# Lab notebook: a nanobody against a DUF2703 domain protein

The target is a DUF2703 domain-containing protein from Desulfobacca acetoxidans, and its chosen site poses a mixed chemical problem. Helices present a greasy surface, but lysines are scattered around it. A binder has to cover the nonpolar part and also come to terms with the positive charge. The binder here is a nanobody, numbered sequentially along its chain. Structures and outcomes alike, whether gains, losses or ties, are computed estimates, not measurements; whether any of these designs really binds is unknown.

Target sequence: MKQVKTIKITWERLVDDKGETCDRCRDTEIELDKAVRFLEKSLAPGGVHFSVEKRGLNFAEFSQDPSRSNRLWIDGRPLEKWVRAEVGQSPCWGPCQGAECRTLEVNGTIHETIPAELIIKAGLLAVQRQVKKLSGKHP

Starting binder sequence: QVQLVESGGALVQPGGSLRLSCAASGFDFNFGYMRWYRQAPGKEREWVAGMLIVLGQISYEDSVKGRFTISRDDARNTVYLQMNSLKPEDTAVYYCNVEFLSEYWGQGTQVTVSS

This is the structural model for those sequences.
């Protein structure tokens, strides 16, 4: 008997030589950790777990395409596709030095930091999709 | 602003039935973990039933299984608790509760089961 196993969450952001990142990405990491704790607490009794992979971009990669920083994927699909967000950009400072960094717009609200609410919604939708796939495999 | 408004509490005789409603607003209903709790006089608040809306996952406390049924109306953002075969021990204030990042409570509705 097969069940929903582990949903993979991947997060990619600028990490400089000292291991630091910009403010919006640091805040997103806090939000991501909150979201994962909530998802694990809520869904572990049903045998659903989440794994998190945090990938770094070096400054050279970031400089060529700052929109790659602060990108989040759940079950192989970008967060913005799960929650029907629009990707945009705004200036970010500190290690990002005024580059045009990634934003998400949902229902007229622009998010520089990805709030835990969006990550939780996407996680729940990913579980729902996996449950539907498993039920659809029986004749 | 999250709001939960319970209704339907009443005085009923043992063996009777009652349906409670919880109208929800101020959050995305589909992603809520909706629950019913109850608190009898002099006792701690106890969990009765719950539904994780997006997954349709339902659970009940053992003493109410087979007698109580949780359900929903997505168009009205409302959760129901159908209570059948009511006993004096079911007398309590019934609370609606939701968890999504934070936990929010309604103000409660009184159910009294008495001759």
């Amino acid at each position: 008997m097969k069940q929903v196993k582990t949903i993979k969450i991947t997060w990619e952001r600028l990490v400089d030589d000292k291991g630091e990142t910009c403010d919006r990405c640091r805040d997103t990491e806090i939000e991501l950790d909150k979201a994962v704790r909530f998802l694990e607490k809520s869904l572990a009794p049903g045998g659903v777990h989440f794994s998190v992979e945090k990938r770094g971009l070096n400054f050279a990669e970031f400089s060529q395409d700052p929109s790659r920083s602060n990108r989040l994927w759940i079950d192989g699909r970008p967060l913005e596709k799960w929650v029907r967000a629009e990707v945009g950009q705004s200036p970010c400072w500190g290690p990002c030095q005024g580059a045009e960094c990634r934003t998400l717009e949902v229902n007229g609200t622009i998010h520089e930091t990805i709030p835990a609410e969006l990550i939780i919604k996407a996680g729940l939708l990913a579980v729902q999709r996996q449950v539907k796939k498993l039920s659809g495999k029986h004749p | 602003q999250v709001q939960l408004v319970e209704s339907g509490g009443a005085l009923v005789q043992p063996g009777g039935s009652l349906r409670l409603s919880c109208a929800a607003s101020g959050f995305d209903f589909n992603f809520g973990y909706m629950r019913w709790y109850r608190q009898a006089p002099g006792k701690e608040r106890e969990w009765v039933a719950g539904m994780l809306i997006v997954l349709g996952q339902i659970s009940y406390e053992d003493s109410v299984k087979g007698r109580f049924t949780i359900s929903r109306d997505d168009a009205r953002n409302t959760v129901y608790l159908q209570m059948n075969s009511l006993k004096p021990e079911d007398t309590a204030v019934y609370y609606c509760n939701v968890e999504f990042l934070s936990e929010y409570w309604g103000q409660g509705t009184q159910v009294t089961v008495s001759s």

On the target, the nonpolar surface includes F38, L43, L124, L125 and V127, and the nearby lysines are K34, K41 and K121. In the starting model, binder F31 (CDR1) lay against K121, L124 and L125, while V54 and L55 (CDR2) covered L124, V127 and Q128. F100 and L101 (CDR3) sat over A116, E117 and I120, with F100 also touching K121. Two binder acids, D28 and E99, formed salt bridges with K121 and K41. This was the first incumbent.

## 1. Q57L + L101A

Round 1 joined a CDR2 mutation, Q57L, to a CDR3 mutation, L101A. Binding to the target was examined for this variant, and the predicted result was a gain over the incumbent, so both mutations were carried forward. Q57 had no steady contact with the target, whereas L57 reached M1. At 101, the leucine had touched A116, E117 and I120; the alanine kept only E117. A nonpolar partner for M1 may have helped, but the pair was not separated.

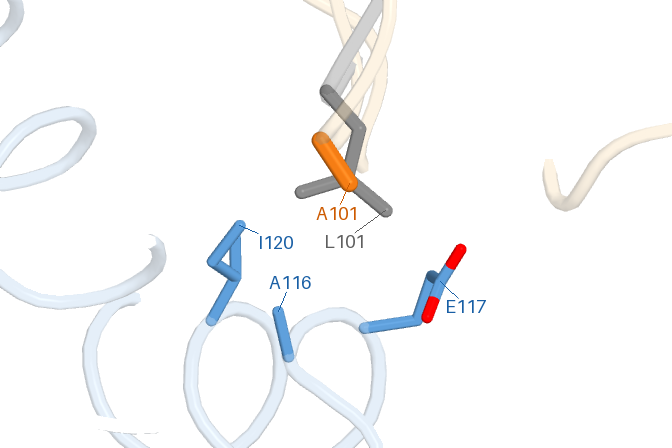
Close-up of L101A, with the old side chain in gray, the new one in orange and target residues A116, E117 and I120 in blue. Each close-up shows one of several predicted models, with close polar atoms joined by dashes; only those that persist from model to model count as bonds in the text.

## 2. V54F + L55W

Round 2 put aromatic residues at two neighboring CDR2 positions. Basically, V54F + L55W pushed predicted binding sharply downward, and the incumbent stayed. V54 had touched L124 and made a backbone hydrogen bond to Q128, while L55 had covered V127 and Q128. With both mutations the model no longer settled on a trustworthy placement, so no new contacts can be read. Too much added bulk is a plausible reason, though not a demonstrated one.

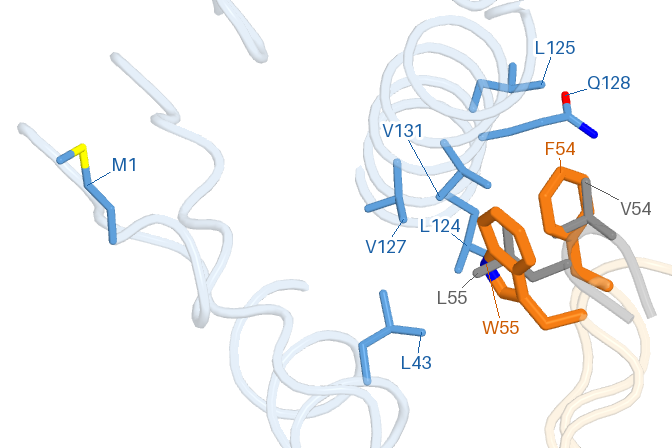
Close-up of V54F and L55W, with target residues M1, L43, L124, L125, V127, Q128 and V131.

## 3. V54L

Round 3 changed V54 alone, to leucine. By the model's reckoning, the V54L variant was a stronger binder than the incumbent, and it took over that role. V54 had touched L124 and hydrogen-bonded to Q128 through its backbone. L54 covered L124, L125 and Q128, and the backbone bond was no longer seen. Here the gain belongs to one mutation, probably because the larger nonpolar side chain covers more of the leucine surface.

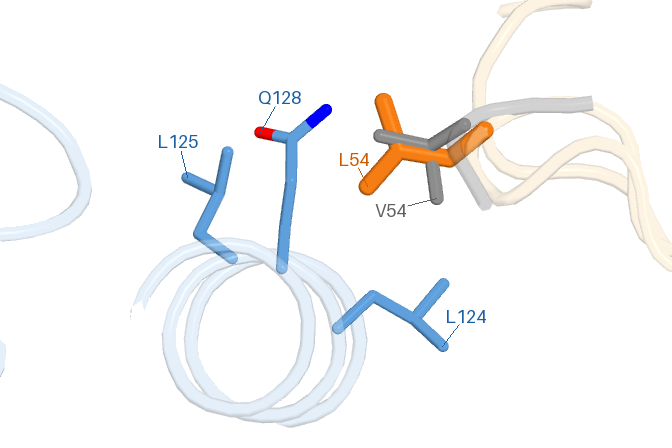
Close-up of V54L, with target residues L124, L125 and Q128.

## 4. L54A + F100R

Round 4 paired L54A in CDR2 with F100R in CDR3. Binding was examined for this variant, and the predicted result was a large loss relative to the incumbent, which stayed in place. L54 had covered L124, L125 and Q128, and F100 had covered E117, I120 and K121. Neither replacement had a dependable modelled position. Alanine offers much less nonpolar surface than leucine, which may have contributed; the share due to arginine, with both E117 and K121 nearby, is unresolved.

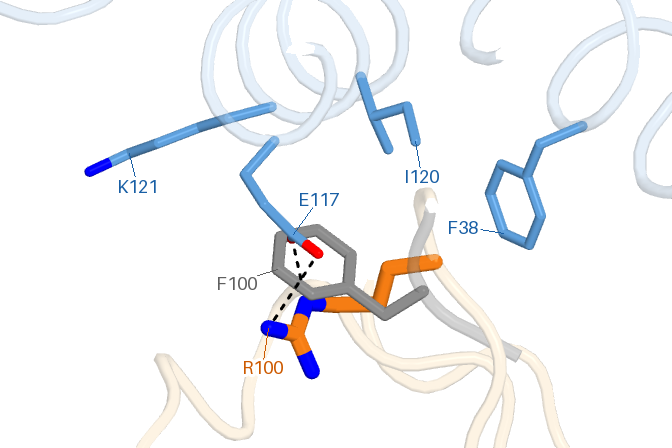
Close-up of F100R, with target residues F38, E117, I120 and K121.

## 5. L54N + F100Y

Round 5 revisited the same two positions with L54N and F100Y. Basically, the pair pushed predicted binding steeply downward, and the incumbent remained. The contacts at stake were again those of L54 with L124, L125 and Q128, and of F100 with E117, I120 and K121. Once more the model gave no reliable placement to examine. Polar asparagine is a poor match for a leucine surface, a likely factor, but the tyrosine was never tested apart from it.

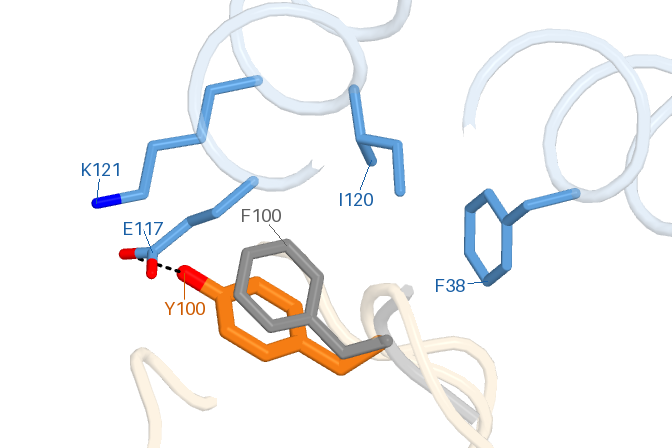
Close-up of F100Y, with target residues F38, E117, I120 and K121.

## 6. F100G + A101I

Round 6 altered two adjacent CDR3 residues, F100G and A101I. By the model's reckoning, this variant was a weaker binder than the incumbent, so neither mutation was kept. F100 had covered E117, I120 and K121; G100 made only a marginal contact with F38. I101 exchanged A101's contact with E117 for contacts with A116 and I120. Elsewhere, binder Y33 lost S42 and binder L52 lost L124. The isoleucine's new contacts apparently did not make up for these combined losses.

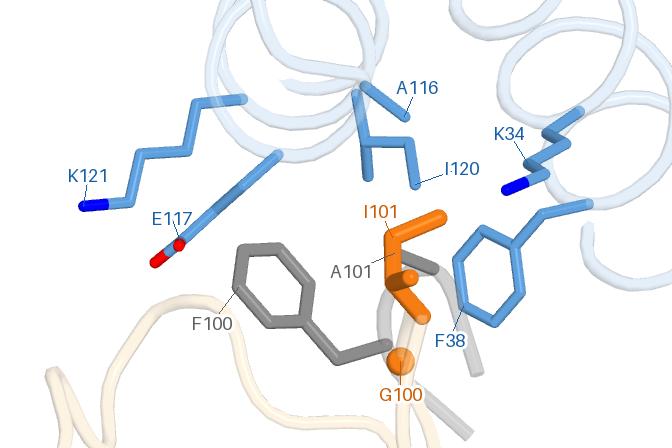
Close-up of F100G and A101I, with target residues K34, F38, A116, E117, I120 and K121.

## 7. F100T + S102D

Round 7 joined F100T to S102D, both in CDR3. Binding was examined for this variant, and the predicted result was a gain over the incumbent; both mutations were carried forward. T100 gave up most of the phenylalanine's contacts, keeping slight ones with F38 and I120. S102 had been only marginally near K34, but D102 formed a salt bridge with it. Binder L52 also gained S42. The new pairing of opposite charges is the likeliest source of the gain, though the two mutations were not separated.

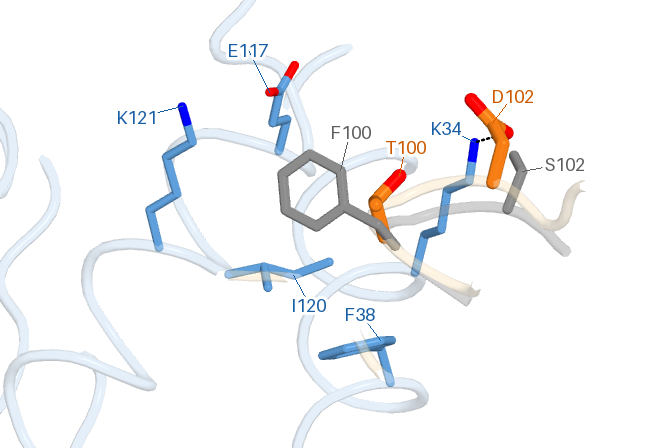
Close-up of F100T and S102D, with target residues K34, F38, E117, I120 and K121.

## 8. F31Q

Round 8 replaced F31 in CDR1 with glutamine, and nothing else. Basically, F31Q pushed predicted binding far downward, and the incumbent stood. F31 had lain against K121, L124 and L125. With glutamine there, the model lost any convincing placement of the binder. Since this was a single mutation, the predicted loss can be assigned to it: a polar side chain probably cannot stand in for an aromatic one against the two leucines.

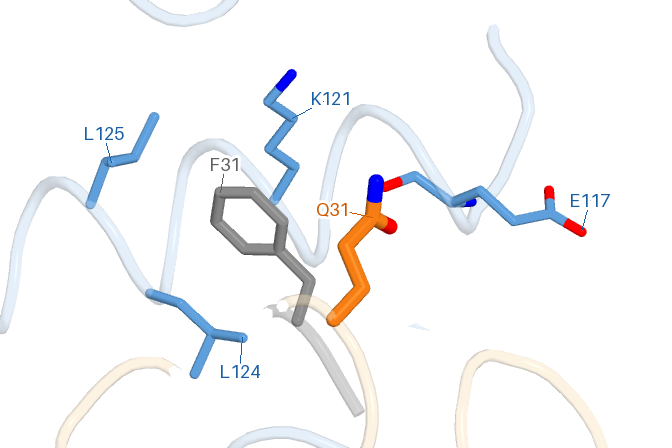
Close-up of F31Q, with target residues E117, K121, L124 and L125.

## 9. D28E + Y33H

Round 9 made two CDR1 mutations, D28E and Y33H. By the model's reckoning, this variant was a stronger binder than the incumbent, and it became the new one. In the incumbent, D28 had only a marginal contact with K121; E28 formed a salt bridge with it. H33 kept the tyrosine's contacts with F38 and S42 and added a hydrogen bond to S42. Binder L57 lost its contact with G46. Glutamate's longer acidic side chain may reach the lysine better, but credit between the two mutations remains open.

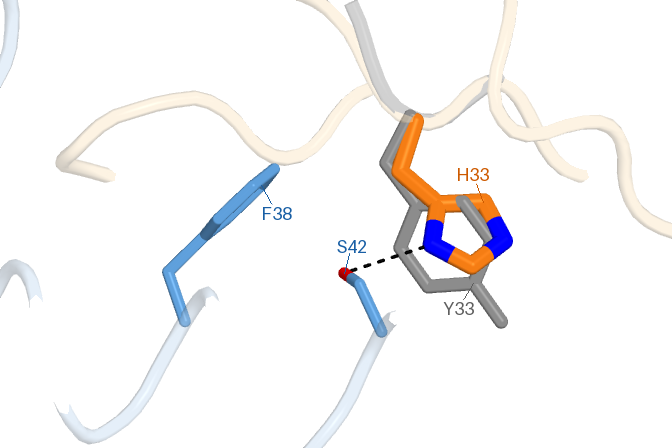
Close-up of Y33H, with target residues F38 and S42.

## 10. L54V + L55T

Round 10 changed two neighboring CDR2 leucines, L54V and L55T. Binding was examined for this variant, and the predicted result was a large loss relative to the incumbent, which was retained. V54 kept L124 and made a backbone hydrogen bond to Q128, but lost L125. L55 had covered M1, V127 and Q128; T55 had just a slight contact with V127. Binder L57 also exchanged M1 for G46. The smaller side chains, one of them polar, probably left nonpolar surface uncovered.

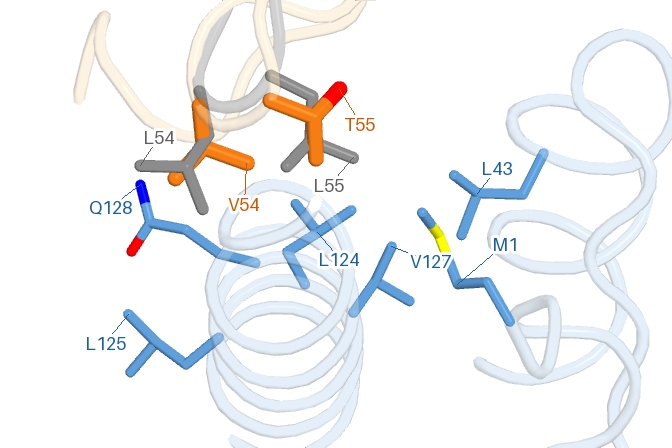
Close-up of L54V and L55T, with target residues M1, L43, L124, L125, V127 and Q128.

## 11. F31W + T100F

Round 11 put larger aromatics in two loops, F31W in CDR1 and T100F in CDR3. Basically, the pair pushed predicted binding nowhere; the incumbent was kept. W31 held the same partners as F31: K121, L124 and L125. F100 regained E117, I120 and K121. Binder L57 added L43 and G46, and binder S59 added P45, but L54 lost L125 and A101 lost A116. Gains and losses may have offset each other; the contacts alone do not prove it.

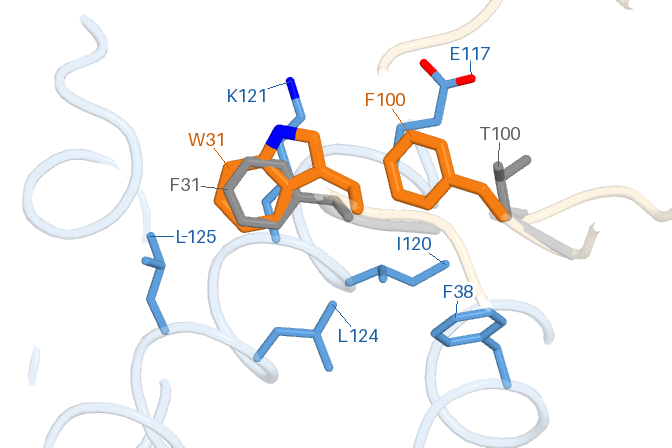
Close-up of F31W and T100F, with target residues F38, E117, I120, K121, L124 and L125.

## 12. L52F + L55F

Round 12 turned two CDR2 leucines into phenylalanines, L52F and L55F. By the model's reckoning, this variant was a much weaker binder than the incumbent, which stayed. F52 kept L43 and L124 and exchanged S42 for F38. F55 kept M1, V127 and Q128 and added L43. Yet binder L54, itself unchanged, lost L125 and Q128. The bulkier rings may have disturbed this neighbor, so more contact at the mutated positions did not mean better predicted binding.

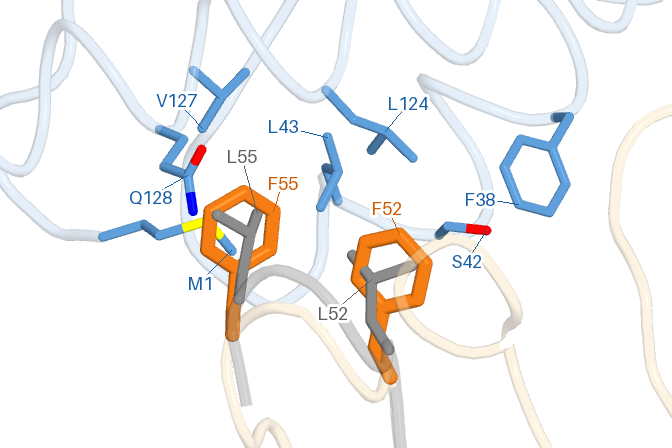
Close-up of L52F and L55F, with target residues M1, F38, S42, L43, L124, V127 and Q128.

## 13. H33T

Round 13 tested H33T in CDR1 by itself. Binding was examined for this variant, and the predicted result was a loss relative to the incumbent, so histidine stayed. H33 had lain against F38 and S42 and hydrogen-bonded to S42. T33 retained the hydrogen bond but lost the broader contact with both residues. The likely reason is the missing aromatic ring: the polar contact alone did not preserve predicted binding.

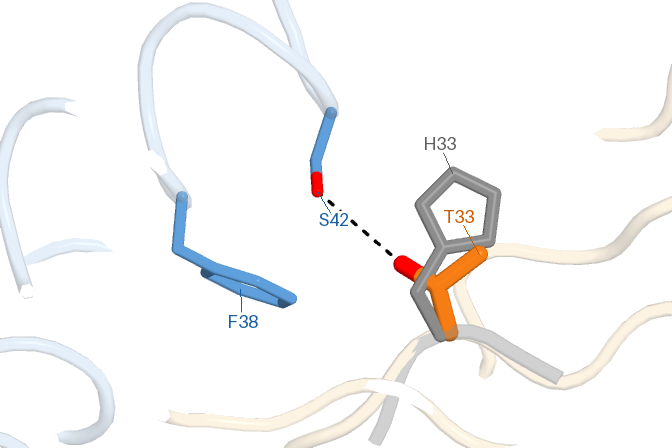
Close-up of H33T, with target residues F38 and S42.

## 14. N30P + M34V

Round 14 combined N30P and M34V, both in CDR1. Basically, the pair pushed predicted binding far downward, and the incumbent held. Neither position had a steady target contact before or after. The changes appeared at other binder residues: F31 lost L124 and L125, H33 lost its packing against S42, and L54 gained a backbone hydrogen bond to Q128. Proline restricts a loop's backbone, so an indirect effect on CDR1 is plausible, but the contacts cannot separate it from that of M34V.

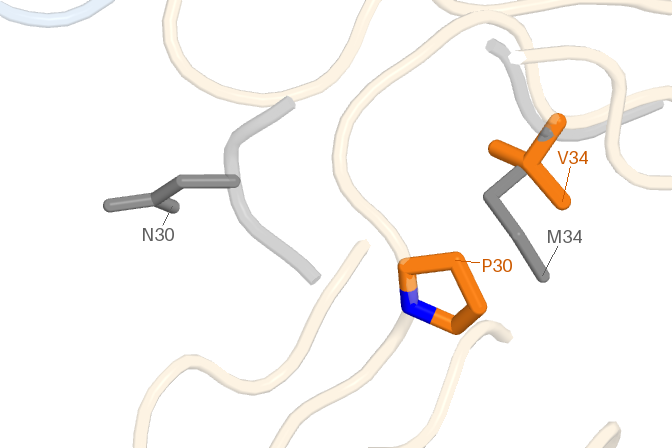
Close-up of N30P and M34V, with the old binder laid onto the new pose and no target residue close enough to be drawn.

## 15. L54A + L57S

Round 15 cut back two CDR2 leucines, L54A and L57S. By the model's reckoning, this variant was a far weaker binder than the incumbent, and neither mutation was kept. A54 held on to L124 and made a backbone hydrogen bond to Q128, but lost L125. L57 had touched M1; S57 had no steady contact. Both changes removed nonpolar surface, the probable cause, though their shares are unknown.

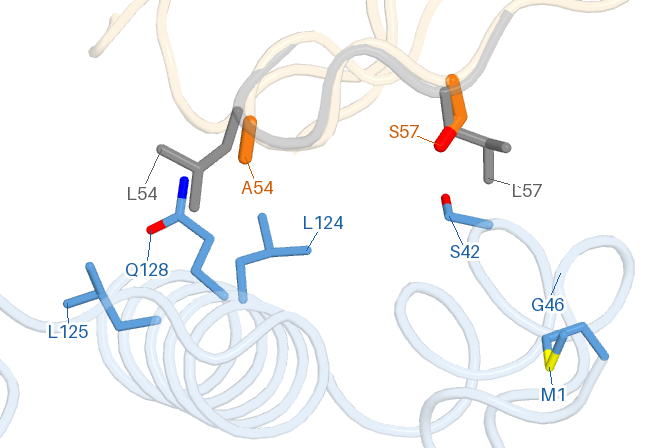
Close-up of L54A and L57S, with target residues M1, S42, G46, L124, L125 and Q128.

## The design left standing

The overall best was the variant from round 9, predicted to bind far better than the starting design. It carries D28E, Y33H, V54L, Q57L, F100T, L101A and S102D.

Final binder sequence: QVQLVESGGALVQPGGSLRLSCAASGFEFNFGHMRWYRQAPGKEREWVAGMLILLGLISYEDSVKGRFTISRDDARNTVYLQMNSLKPEDTAVYYCNVETADEYWGQGTQVTVSS

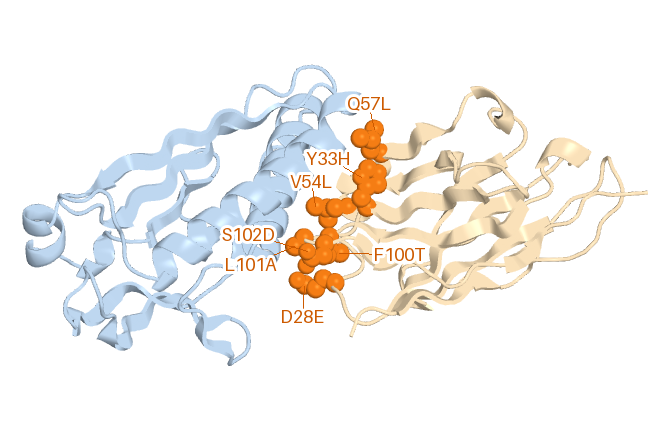
The whole final complex, with the target in pale blue, the binder in pale orange and the side chains that differ from the start as orange spheres.

## What this target wants from a binder

The predictions favor a nonpolar center ringed by acids. Binder position 31 needs an aromatic side chain against L124 and L125: glutamine alone was costly, while tryptophan was tolerated alongside T100F. Position 54 favors leucine. Its advantage over valine was isolated; phenylalanine, alanine and asparagine fared badly, but only in pairs. Leucine also looks best at 55, where tryptophan, threonine and phenylalanine all appeared in losing pairs. Leucines at 52 and 57 complete the surface, on thinner evidence.

Around that center, the lysines invite negative charge. In the final model E28 pairs with K121, E99 with K41 and D102 with K34, although no round isolated any of these acids. Binder R35 lies close to K41, an unresolved clash of like charges. Position 33 favors a ring that can cover F38 and also hydrogen-bond to S42, as histidine does.

Position 100 is less clear: threonine came with a gain, and restoring phenylalanine beside F31W changed nothing overall. Alanine at 101 sufficed in the final design. The predictions advise against polar replacements in the leucine patch, oversized rings in CDR2, and casual changes at 30 and 34, which may matter without touching the target.